Client: My target is an SRPBCC family protein from Dermacoccus: MEFSTTQEIHADLATVWAALGDPQNWVKWMDDLTDVKPENGTTAPGPGARYSASQAWWRFDNQRLTIHDYRPNERLTYSAETTGGGVTFEYTLRQVDERHVAVHFLLRMDSTFAKVNASMSGPLLEKKLNAEAAQLRDYCEAQASTRTA

My starting design is a 70-residue minibinder: SLPETLMRVLKAAFQQVAARKERGPITLDEARAIVEALIREHGLDPEDFEIPLKPMKNPDGDILVFIYPR

Modelled complex:
């Protein structure tokens, strides 16, 4: 199962990538995320980089994140692992012009139990993905405005 | 099978959460209690599962509900 959305962000590419391309920066715009810590000797984002992420509302164990594909200014693909199976996230950036980036958000659920959960939660997952995309847009556009003011 | 049982639990949980919300906003503790009771009613032990709950910041007060085996 896959869910996707595209968010138009009126900011420069460097601003958008700074927010997306380093998981430790996600706490700055993702409203339910409280901490992201590098693990297993991770010093920078890249293929094989691992993180633990904590959420304020969720009484769920820390998710383990593994980056699978990392193309600066273009793409980040990572998995979020739980005991019931993994979920894959992918962000793809397309520069439209100097102050306009289109970001494609993809959520893929491949496990049997991920599909079971998606069968009832799918509409809410889409709402959540759209809300997170809007949070990124609002953050990046505010950052770009500060830099030009 | 376990996937089919969890599907029935999730369906019933969505129905019961919706019914409860008719009386006002539901808390995460109330939603968890609904899910755990339904797991028990289907012959399973809630301690064998992760039950992630995520409140949506939306006007409807929606809650994401997941059930994963530990």
């Amino acid at each position: 199962m896959e869910f996707s959305t595209t968010q138009e962000i009126h900011a420069d590419l460097a601003t958008v990538w700074a927010a997306l391309g380093d998981p430790q920066n996600w706490v700055k715009w993702m409203d339910d995320l409280t901490d992201v810590k590098p693990e297993n000797g991770t010093t920078a984002p890249g293929p094989g980089a691992r993180y633990s992420a904590s959420q304020a509302w969720w009484r769920f164990d820390n998710q383990r994140l593994t980056i699978h594909d990392y193309r600066p200014n273009e793409r980040l693909t990572y998995s979020a692992e739980t005991t019931g199976g993994g979920v894959t996230f992918e962000y793809t950036l397309r520069q439209v012009d100097e102050r306009h980036v289109a970001v494609h958000f993809l959520l893929r659920m491949d496990s049997t139990f991920a599909k079971v959960n998606a069968s009832m939660s799918g509409p809410l997952l889409e709402k959540k993905l759209n809300a997170e995309a809007a949070q990124l847009r609002d953050y990046c556009e505010a950052q770009a405005s500060t830099r030009t003011a | 099978s376990l996937p089919e049982t969890l599907m029935r639990v999730l369906k019933a949980a969505f129905q019961q959460v919706a019914a409860r919300k008719e009386r006002g906003p539901i808390t995460l503790d109330e939603a968890r209690a609904i899910v755990e009771a339904l797991i028990r009613e289907h012959g399973l032990d809630p301690e064998d599962f992760e039950i992630p709950l995520k409140p949506m910041k939306n006007p409807d007060g929606d809650i994401l509900v997941f059930i994963y085996p530990r």

Where does it sit?

Consultant: The binder's first helix lies against target F113, V116 and M120. Two binder strands and their connecting loop reach target W57, W58 and F60, and the helical stretch from L124 to K128. All structures and binding changes here are computed predictions, not measurements.

Client: Is K54H likely to strengthen binding?

Consultant: Yes, the prediction favors it. In the first strand, lysine forms a salt bridge with target D32 and touches W58 and K128. Histidine instead lies against target W57 and W58, so ring packing may outweigh the lost charge pair. The substitution is kept.

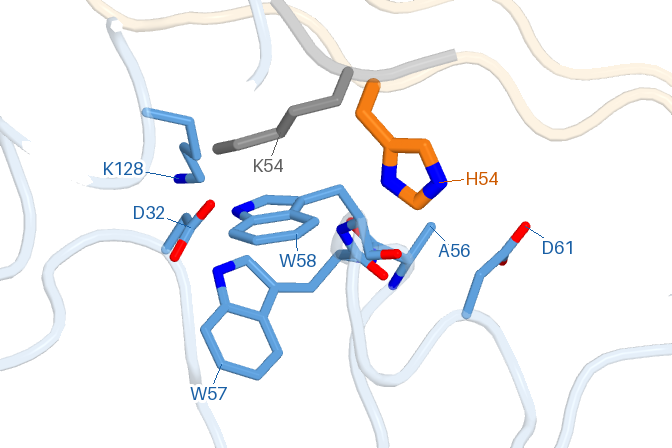
K54H near target D32, W57 and W58, with the old side chain gray, the new one orange and target residues blue. In every panel, a dashed line is a polar contact in that particular model; the discussion ignores those that don't recur across predictions.

Client: Is binding preserved, improved or reduced following F14Y?

Consultant: Improved, as modelled. This first-helix ring keeps its contact with target M120 and adds S121, a polar neighbor that plausibly suits the hydroxyl. The best design so far now carries K54H and F14Y.

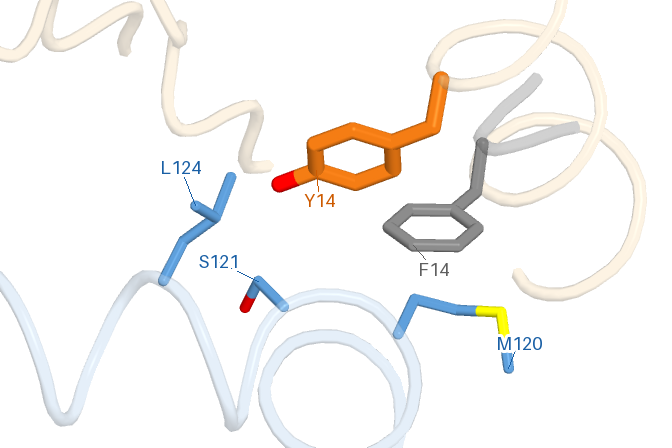
F14Y beside target M120, S121 and L124.

Client: Is the M56D mutant worth synthesizing for tighter binding?

Consultant: No, it is predicted to bind worse. The loop methionine rests against target L124, K127 and K128, whereas aspartate only grazes K127. Packing along these lysines seems more valuable than an opposite charge.

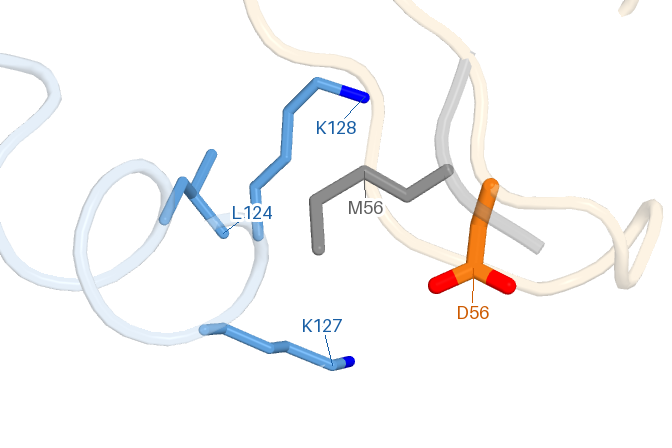
M56D beside target L124, K127 and K128.

Client: Is M56V likely to strengthen binding?

Consultant: No, weaker binding is expected. Valine retains only target K127, suggesting that this position needs reach as well as hydrophobicity.

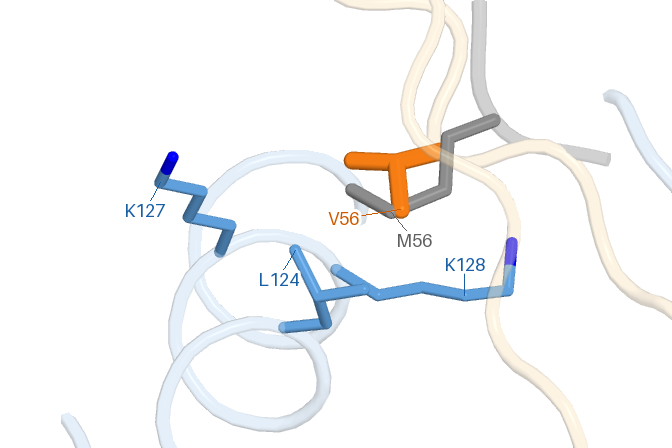
M56V beside target L124, K127 and K128.

Client: What happens to binding with P3K and L6F together?

Consultant: It is predicted to fall. In the first helix, position 3 keeps target T112 but trades F113 for V116, while position 6 still touches F113. Binder Y68 also loses target T83 and N117. Neither substitution can be blamed alone.

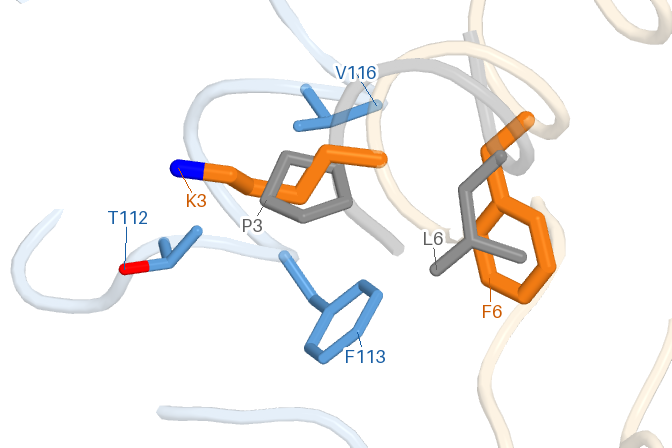
P3K and L6F near target T112, F113 and V116.

Client: Is the L6Y mutant worth making?

Consultant: No, its computed binding is far worse. Tyrosine keeps target F113 and adds a hydrogen bond to N117, but binder L2 and P3 lose their hold on F113. The larger ring may push the start of the helix away.

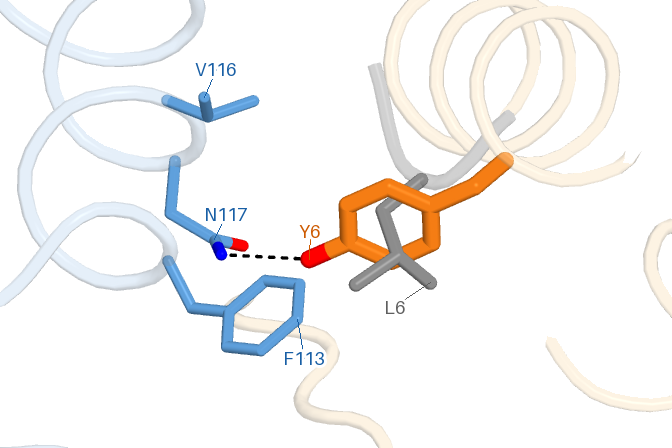
L6Y near target F113, V116 and N117.

Client: Is F66N likely to tighten binding?

Consultant: No, the prediction is far worse. In the second strand, phenylalanine lies against target N117 and L125. The mutant cannot be placed reliably, so its contacts are unknown; a polar amide may be poorly tolerated beside that leucine.

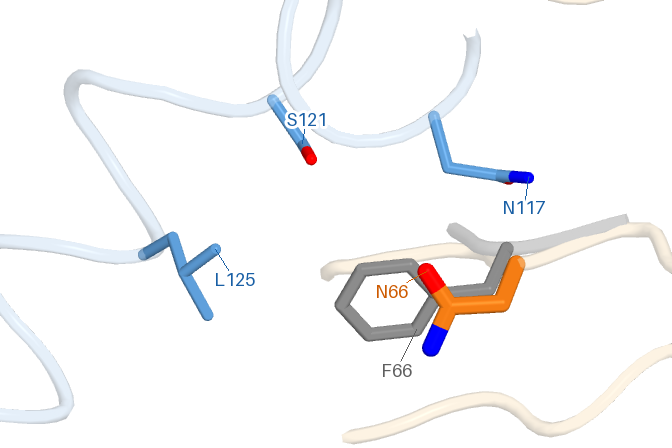
F66N laid onto the earlier design's pose, near target N117, S121 and L125.

Client: Do M56W and Y68L together preserve, improve or reduce binding?

Consultant: They greatly reduce predicted binding. Tryptophan keeps methionine's partners, target L124, K127 and K128. In the second strand, leucine keeps target F113 and gains F60, but loses T83, A114 and N117. This mutant alone cannot separate their effects.

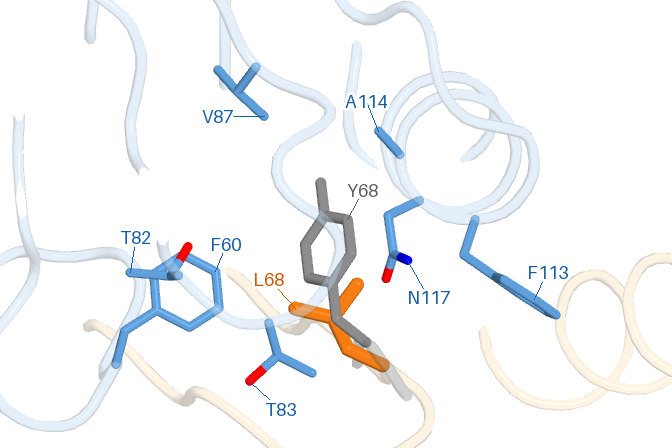
Y68L near target F60, T83, F113, A114 and N117.

Client: Is L64G worth synthesizing?

Consultant: No, it is expected to bind worse. This second-strand leucine nestles against target L124, L125 and K128, while glycine just brushes L124. That probably sacrifices hydrophobic packing and may loosen the strand.

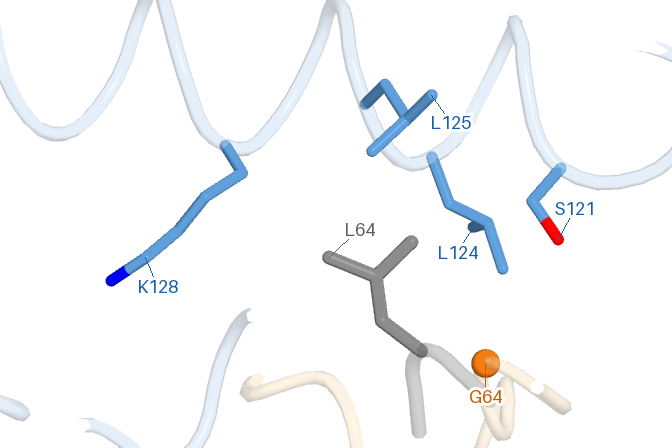
L64G beside target L124, L125 and K128.

Client: Is Y68R likely to strengthen binding?

Consultant: No, it weakens modelled binding. Tyrosine touches target T83, F113, A114 and N117; arginine keeps only T83. A flexible, charged chain seems a poor replacement for a ring on this partly nonpolar surface.

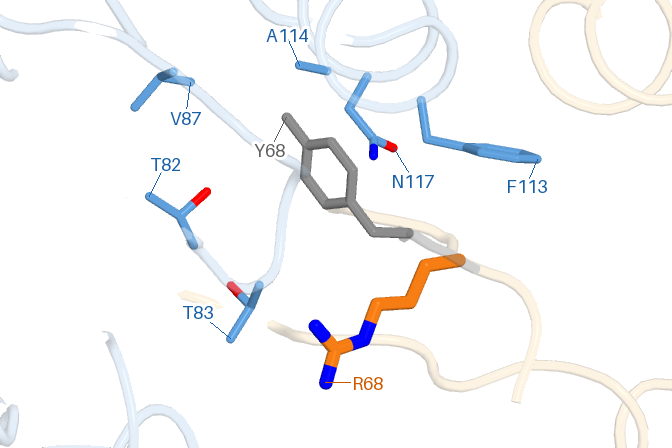
Y68R near target T83, F113, A114 and N117.

Client: How does binding fare following K57N?

Consultant: It is predicted to be preserved. The loop lysine hydrogen-bonds to the backbone of target D31, while asparagine finds no lasting partner, so that bond appears dispensable. Without a gain, the substitution is not kept.

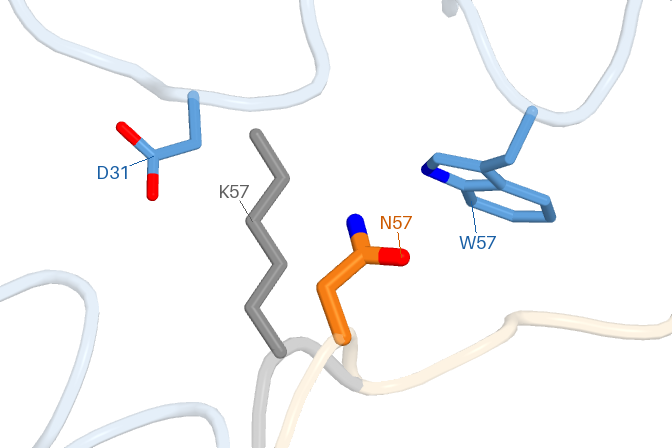
K57N near target D31 and W57.

Client: Is Y68L worth making on its own?

Consultant: No, computed binding is worse. Leucine touches only target F60, giving up all of tyrosine's partners, which again argues for the ring. The drop is smaller than with M56W alongside, suggesting that tryptophan adds a cost in that pair.

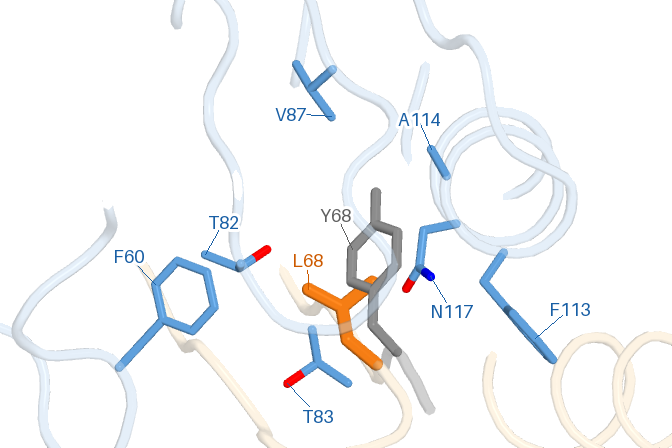
Y68L near target F60, T83, F113 and A114.

Client: Is P3D likely to improve binding?

Consultant: No, a loss is predicted. Aspartate leaves target T112 and F113 for V116. Both charged replacements at this position lose F113, so proline's compact nonpolar ring may fit better there.

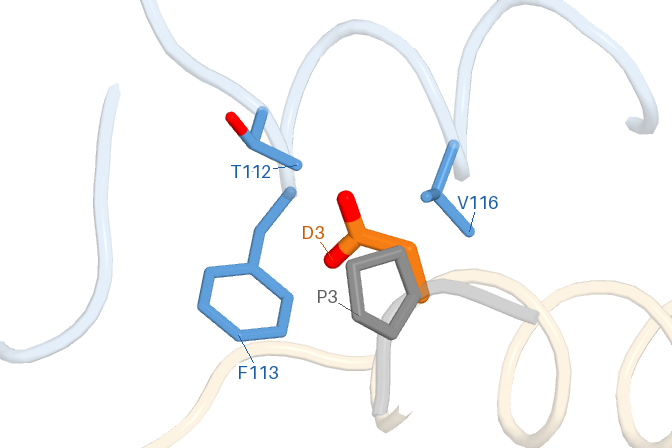
P3D near target T112, F113 and V116.

Client: Is binding preserved, improved or reduced following M7H?

Consultant: Preserved, by prediction. In the first helix, histidine keeps target M120 but loses V116, apparently at little cost. The best design so far still carries only K54H and F14Y.

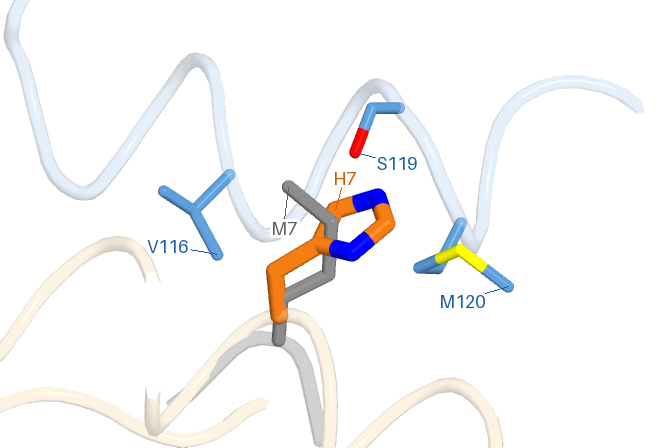
M7H near target V116, S119 and M120.

Client: Is a mutant with P52L and F66V worth synthesizing?

Consultant: Yes, likely, as it is predicted to bind better. In the first strand, proline has no stable target contact, while leucine lightly brushes target Q55, W57 and W58. Valine keeps target N117 but loses L125. These contacts do not readily explain the gain, and neither substitution earns the credit alone. Both are carried forward.

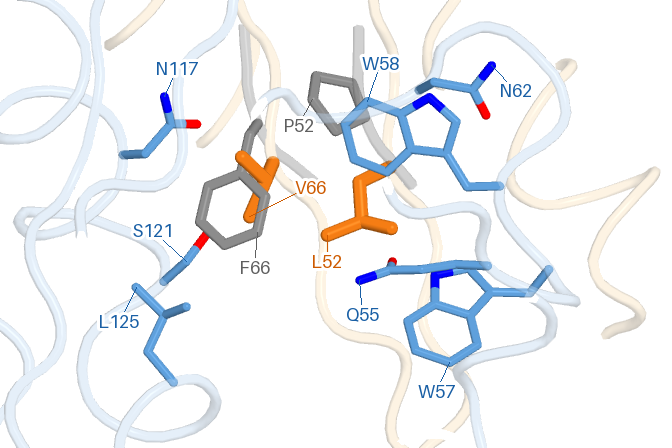
P52L and F66V near target Q55, W57, W58, N117 and L125.

Client: Is M56F likely to strengthen binding?

Consultant: Yes, stronger binding is expected. In the best design so far, methionine touches target K127 and K128; phenylalanine reaches L124 too, and binder N58 gains a hydrogen bond to target K127. The ring may offer the reach that aspartate and valine lack, without tryptophan's bulk. It is kept.

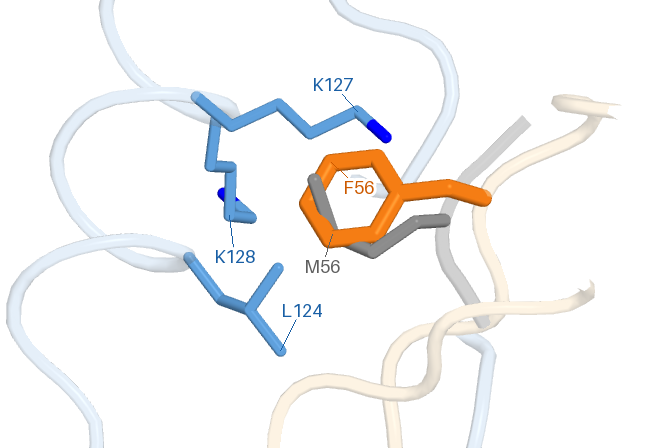
M56F beside target L124, K127 and K128.

Client: What does P46G do to binding?

Consultant: It reduces predicted binding. The loop proline's backbone hydrogen-bonds to target R59, whereas glycine makes no persistent contact. The binder's second helix also loses contacts with target W57 and W58, perhaps because a more flexible loop unsettles that region.

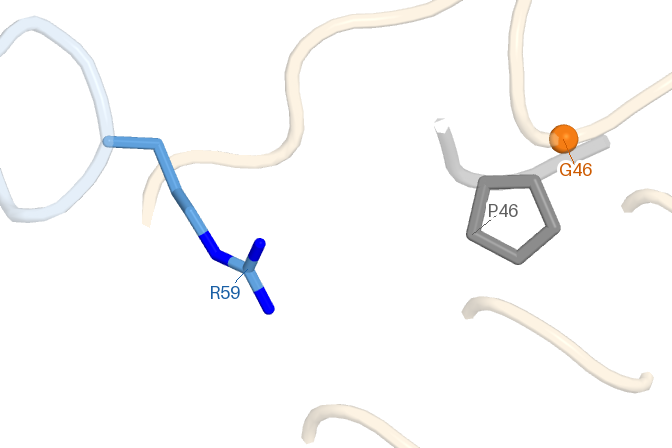
P46G beside target R59.

Client: Which design is best overall?

Consultant: The one carrying F14Y, P52L, K54H, M56F and F66V. Its predicted binding is far better than the starting design's, and its interface is modelled with confidence.

Its sequence is: SLPETLMRVLKAAYQQVAARKERGPITLDEARAIVEALIREHGLDPEDFEILLHPFKNPDGDILVVIYPR

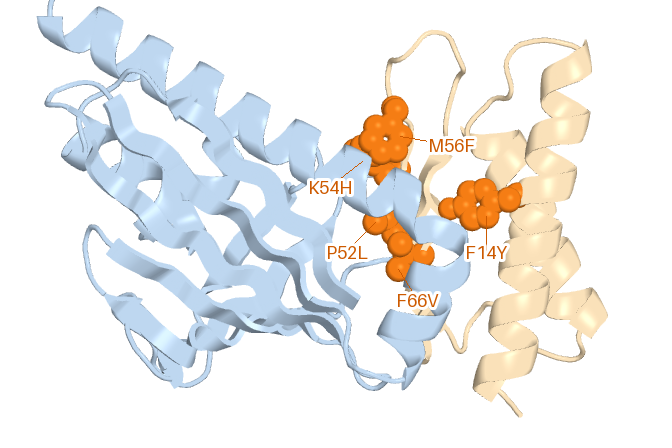
The final complex, with the target pale blue, the binder pale orange and side chains that differ from the start as orange spheres.

Client: So what does this target want from a binder?

Consultant: The predictions favor well-fitted nonpolar and aromatic side chains along the target's helical face. Around target F113, they favor proline at binder position 3, leucine at 6 and tyrosine at 68. Tyrosine at 14 covers target M120 and, in the final design, hydrogen-bonds to S121. Phenylalanine at 56 and leucine at 64 cover the patch around target L124 and K128.

At the target's W57 to F60 loop, they favor histidine at binder position 54 and proline at 46. Leucine at 52 and valine at 66 are supported only as a pair, while positions 7 and 57 each tolerate the one replacement tried.

They argue against charged residues at binder positions 3 and 68, short side chains at 56 and 64, leucine at 68, asparagine at 66, glycine at 46 and tyrosine at 6, where a new hydrogen bond comes with lost packing nearby.